Client: The target is a thioredoxin family protein from an unclassified Nitrosopumilus, possibly a single domain: MKIQLITSEGCVGCEKIEKMLDEFRIDYELVDVAKNPRILEKFPVFMAPALIKNDEIVFTGVPKREEFLKKLGIDSNLK

The starting binder is a nanobody, numbered sequentially along its chain: EVQLVESGGGLVQPGGSLRLSCAASDYGGFGFDGGWYRQAPGKGREFVAAITLFFPMYYADSVKGRFTISRDNSKNTVYLQMNSLRAEDTAVYYCAAESSHSTFEWYWGQGTQVTVSS

Where do they meet?

Consultant: On a largely hydrophobic target surface: the P44 to M47 loop, helix residues P37, L40 and E41, strand residues I57 and T60, and S8, V33 and A34 in other loops. The binder uses mainly CDR2, CDR3 and framework residues. All structures and binding effects here are computed predictions, not laboratory measurements.

Client: The first round changes the binder from D to G at position 33, in CDR1, and E to S at position 98, in CDR3. What happens?

Consultant: D33 grazes target F46 and M47, while E98 contacts and hydrogen-bonds to target M47 and T60. Predicted affinity rises, making this the working design. S98 hydrogen-bonds to the target's P44 backbone, and binder F32 gains contact with M47. Removing acidic groups beside a greasy loop may help, though neither mutation is tested alone.

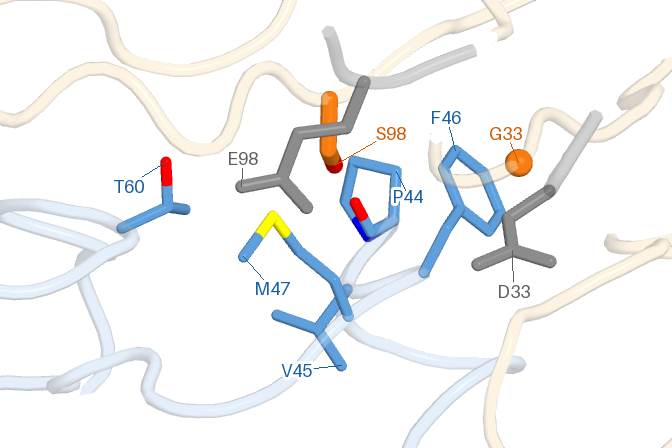
E to S at position 98 and D to G at position 33 near target P44 to M47 and T60, with old side chains gray, new ones orange and target residues blue. Dashes in these pictures mark polar contacts in a single prediction; the text follows the consensus of the predictions, so the two can differ.

Client: Next come F to L at position 32 and W to F at position 106?

Consultant: F32 rests against target M47, and CDR3's W106 against P44 and I57. The pair is predicted to be harmless, and the working design stands. L32 still meets M47, while F106 keeps only P44, suggesting tryptophan's extra bulk is dispensable.

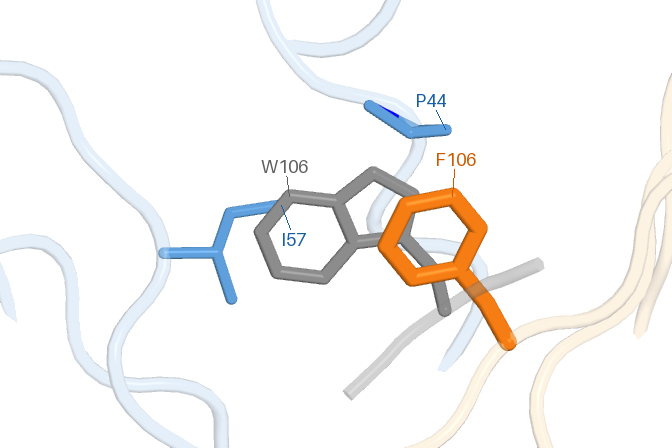
W to F at position 106, with target P44 and I57.

Client: What about G to H at position 35 with F to I at position 54?

Consultant: G35, in CDR1, skims target F46; F54, in CDR2, contacts S8, V33 and F46 to A48. Predicted affinity falls, so both are dropped. No reliable binding arrangement emerges. Histidine may crowd F46, or isoleucine may cover less than the ring does.

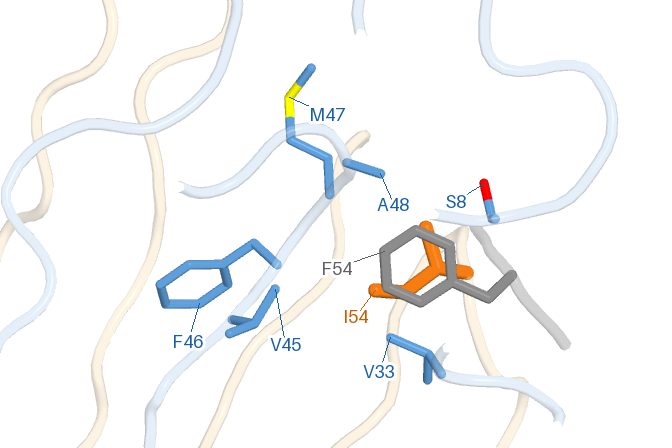
F to I at position 54, with target S8, V33 and V45 to A48.

Client: And G to K at position 35 with Y to W at position 58?

Consultant: G35 lies just beside target F46, and CDR2's Y58 leans on helix residues P37 and L40. This is predicted to be very harmful and is discarded. The binder's placement is uncertain, but either larger side chain could be hard to accommodate.

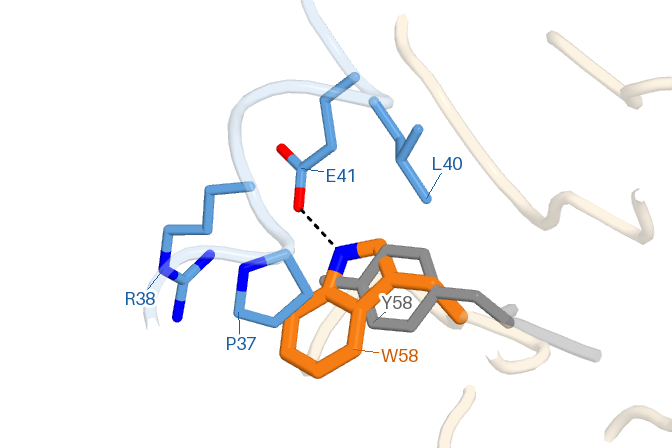
Y to W at position 58, with target P37, R38, L40 and E41.

Client: How about A to I at position 50 and E to S at position 105?

Consultant: A50, in CDR2, touches target F46; E105, in CDR3, has no lasting contact. Predicted affinity holds level, so neither is adopted. I50 additionally reaches L40 and P44, and S105 stays clear of the target. The contacts don't explain why the extra coverage brings no gain.

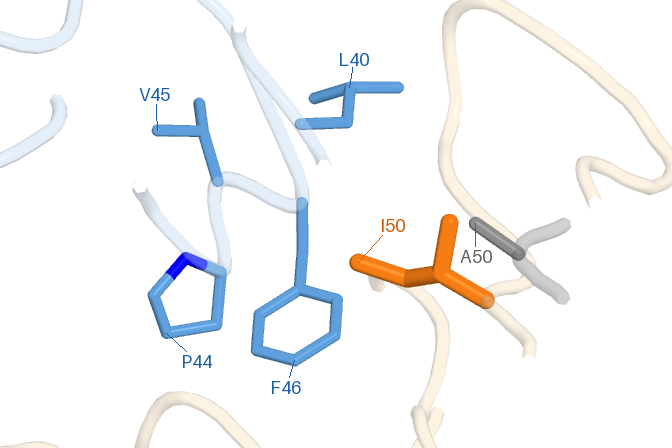
A to I at position 50, with target L40 and P44 to F46.

Client: Then G to R at position 34 and F to I at position 55?

Consultant: G34, in CDR1, brushes target F46, and CDR2's F55 covers V33, A34 and L40. The mutations are predicted to be harmless but aren't kept. R34 hardly engages F46, and I55 retains only A34. New contacts elsewhere, including a backbone hydrogen bond between binder T103 and target T60, may compensate.

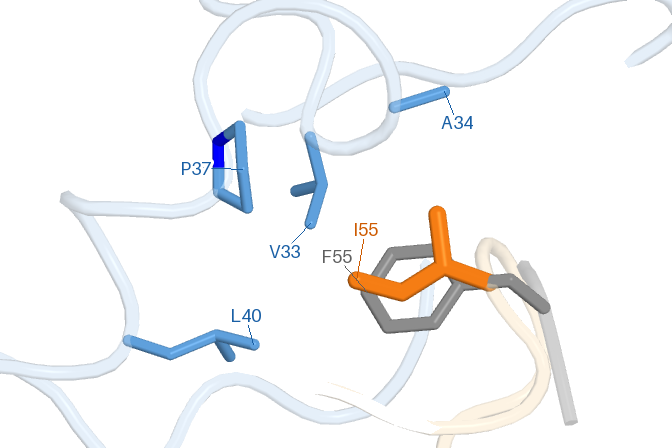
F to I at position 55, with target V33, A34, P37 and L40.

Client: What follows from F to L at position 55 and F to T at position 104?

Consultant: F55 again starts against target V33, A34 and L40, while CDR3's F104 only grazes T60. Predicted affinity is about unchanged, as is the working design. L55 keeps V33 and A34, and T104 skims V58 and F59. Neither ring appears essential.

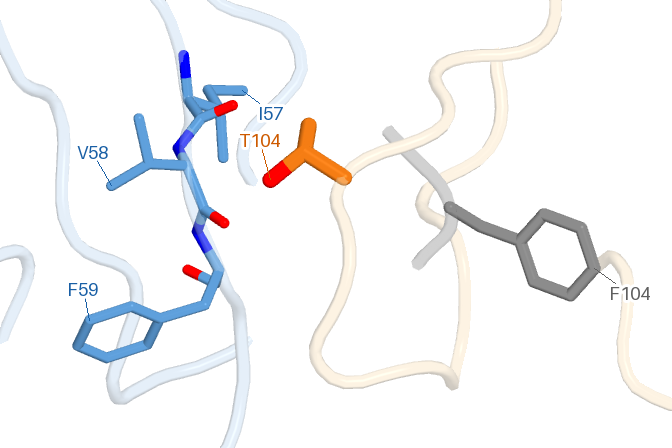
F to T at position 104, with the old binder overlaid on the new pose beside target I57 to F59.

Client: Suppose we take Y to N at position 58 and A to V at position 96?

Consultant: Y58 contacts target P37 and L40, and CDR3's A96 sits against F46. The pair is predicted to be harmful and is set aside. Without a dependable modelled complex, lost aromatic contact and crowding at F46 are both only guesses.

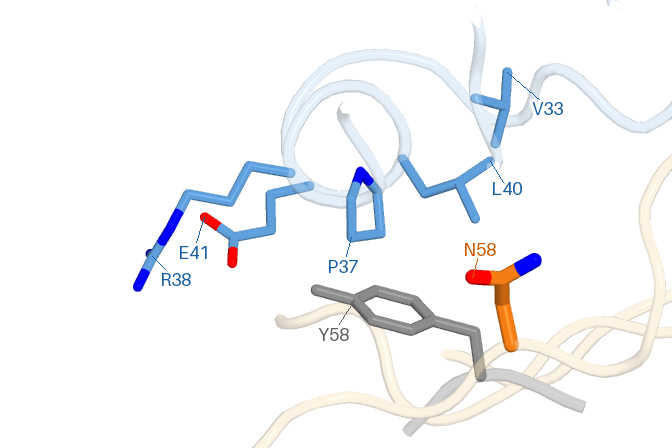
Y to N at position 58, with target V33, P37, R38, L40 and E41.

Client: Now T to F at position 52 with F to I at position 104?

Consultant: T52, in CDR2, touches target F46, and F104 has marginal contact with T60. Predicted affinity rises sharply, and this becomes the working design. F52 reaches S8, V33, L40 and V45 to M47, while I104 lies along I57 to F59. The binder shifts, bringing its Y37 against L40 and F46 and moving Y58 off P37. Fuller hydrophobic packing probably explains the gain, though the two mutations' shares are unknown.

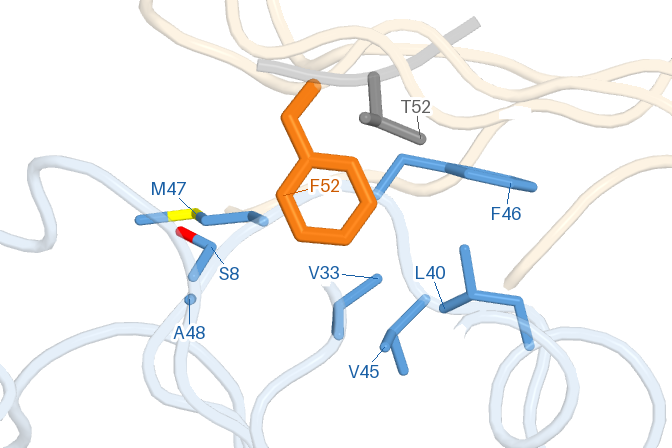
T to F at position 52, with target S8, V33, L40 and V45 to A48.

Client: What of L to R at position 53 and S to L at position 98?

Consultant: L53, in CDR2, touches target M47 and forms a backbone-to-backbone hydrogen bond with F46, which S98 now merely brushes. Predicted affinity stays much the same, so neither carries forward. R53 loses M47 but keeps the bond, and L98 meets V45. That bond needs no particular side chain, which may explain the tolerance.

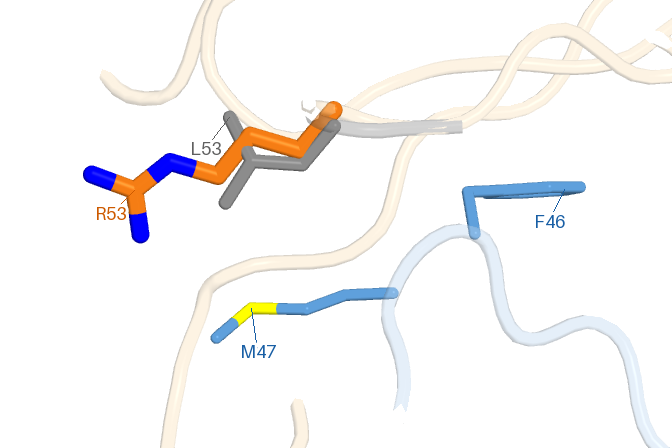
L to R at position 53, with target F46 and M47.

Client: And G to W at position 35 with S to H at position 99?

Consultant: G35 is in faint contact with target F46; CDR3's S99 has no consistent partner. Predicted affinity falls steeply, and both are rejected. The binder finds no trustworthy placement. Histidine, lysine and tryptophan at position 35 all share this result, suggesting little room there, although each comes with another mutation.

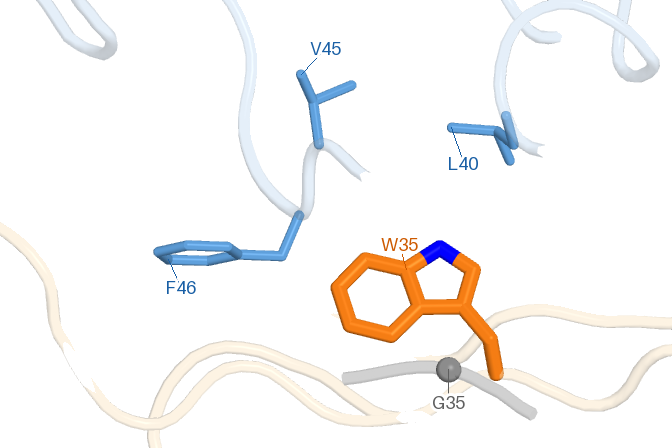
G to W at position 35, with target L40, V45 and F46.

Client: How do F to W at position 52 and L to Y at position 53 fare?

Consultant: F52 spans target S8, V33, L40 and V45 to M47, and L53 has its F46 backbone bond and M47 contact. Together they are predicted to be harmful, so the working design stays. W52 trades S8 for A48 and hydrogen-bonds to V45's backbone, but Y53 loses both interactions, and binder Y58 loses a hydrogen bond to target E9. The larger rings may push CDR2 out of alignment.

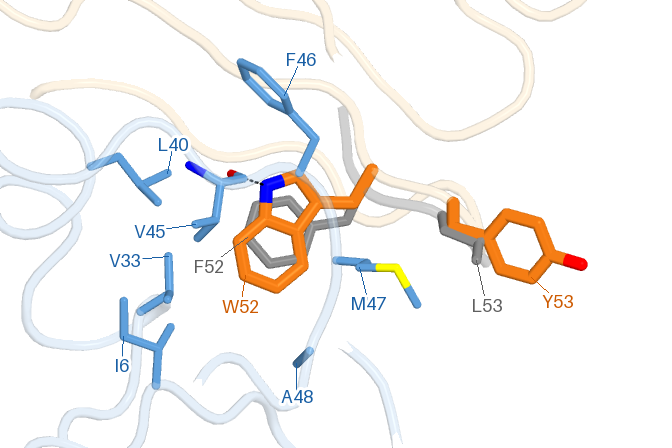
F to W at position 52 and L to Y at position 53, with target V33, L40 and V45 to A48.

Client: Next, L to F at position 53 and Y to N at position 58?

Consultant: L53 engages target F46 and M47; Y58 now contacts S8, V33 and A34 and bonds to E9's backbone. There is a large fall in predicted affinity, and neither is retained. F53 makes no stable contact, N58 keeps V33 and bonds to A34's backbone instead, and binder F52 loses S8 and V45. Rings at position 53, unlike arginine, seem to disturb the F46 bond.

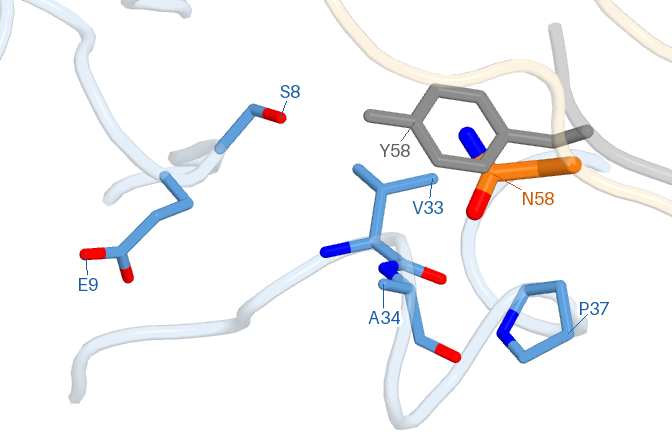
Y to N at position 58, with target S8, E9, V33, A34 and P37.

Client: What about A to F at position 50 and Y to P at position 58?

Consultant: A50 abuts target F46, and Y58 engages S8, E9, V33 and A34. The combination is predicted to be strongly harmful and is left behind. No convincing complex forms in the prediction. Phenylalanine may overfill the space, while proline removes tyrosine's ring and hydroxyl and could distort the backbone.

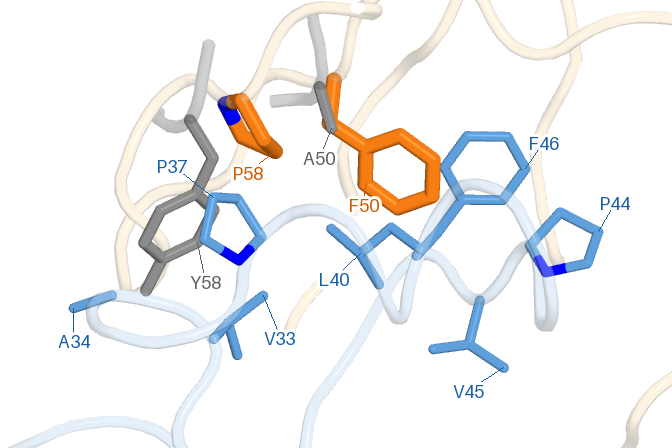
Y to P at position 58 and A to F at position 50, with target V33, A34, L40 and F46.

Client: Then F to N at position 32 and W to T at position 106?

Consultant: F32 now only skims target F46 and M47, while W106 lies against P44 and I57. The pair is predicted to be helpful and joins the working design. N32 grazes F46, T106 hydrogen-bonds to P44's backbone, and binder I104 loses V58. A small polar group may suit that backbone better than a ring, but the credit can't be divided.

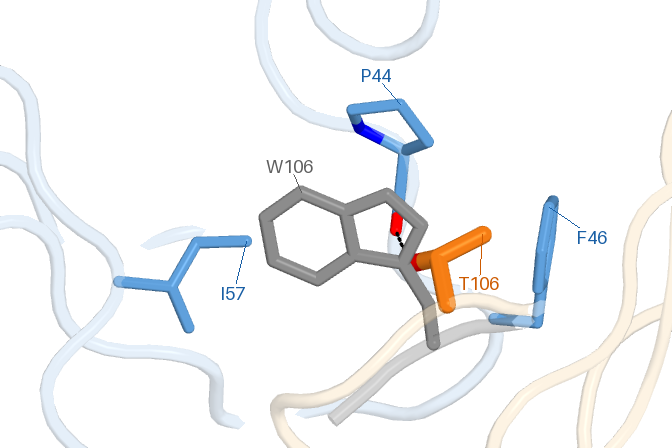
W to T at position 106, with target P44, F46 and I57.

Client: And P to I at position 56 with S to E at position 100?

Consultant: CDR2's P56 brushes target E9, and CDR3's S100 has no regular contact. Predicted affinity falls, so both are dropped. I56 meets A34, E100 stays unengaged, and binder T103 loses its packing against T60. Proline may help shape CDR2, but the contacts leave the cause unclear.

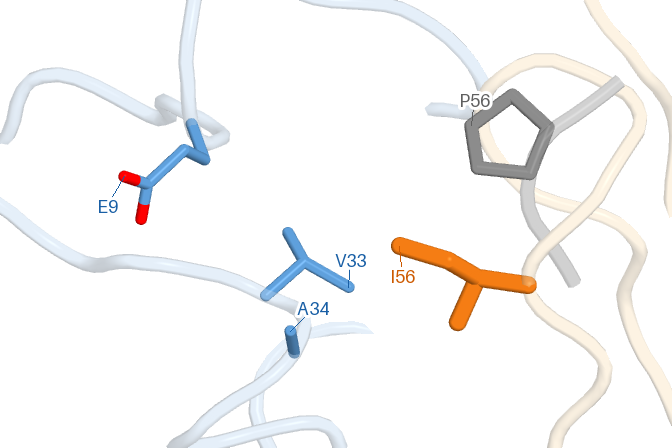
P to I at position 56, with target E9, V33 and A34.

Client: How about A to L at position 50 and I to M at position 104?

Consultant: A50 touches target F46, and I104 contacts I57 and F59. These are predicted to be very harmful, leaving the working design unchanged. L50 adds L40, and M104 swaps F59 for V58. Meanwhile binder Y37 loses F46, F52 loses V33 and T103 loses T60. Isoleucine at position 50 is tolerated before the binder shifts, so the trouble may be leucine's shape, a tighter fit or the methionine.

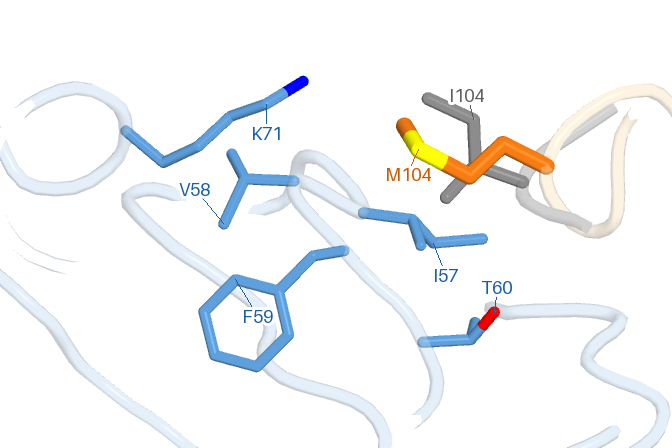
I to M at position 104, with target I57 to T60 and K71.

Client: Which design is best overall?

Consultant: The one carrying N32, G33, F52, S98, I104 and T106: EVQLVESGGGLVQPGGSLRLSCAASDYGGFGNGGGWYRQAPGKGREFVAAIFLFFPMYYADSVKGRFTISRDNSKNTVYLQMNSLRAEDTAVYYCAASSSHSTIETYWGQGTQVTVSS

Its predicted affinity is far above the starting binder's, with moderate confidence in the modelled interface.

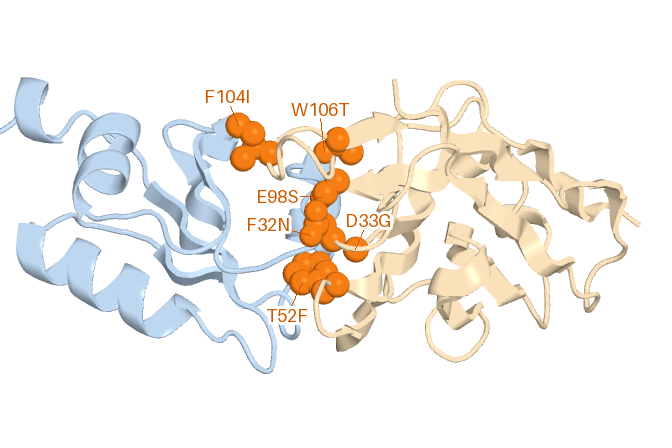
The final complex, with the target pale blue, the binder pale orange and side chains differing from the start as orange spheres.

Client: So what does this target want from a binder?

Consultant: The predictions favor hydrophobic enclosure of target F46 and its neighbors, with hydrogen bonds to nearby backbone. On the binder, that means phenylalanine at position 52, small A50 and A96, and framework aromatics Y37, F47 and W108 covering target L40 to P44. They favor L53 with its backbone bond to F46, tyrosine at 58 toward S8, E9, V33 and A34, isoleucine at 104 along the strand, and threonines at 103 and 106 bonding to T60 and P44. Small uncharged residues suit positions 32, 33 and 98.

They disfavor bulky side chains at 35, rings at 53, replacing Y58, and leucine or phenylalanine at 50. Because every round pairs mutations, these preferences remain inferences.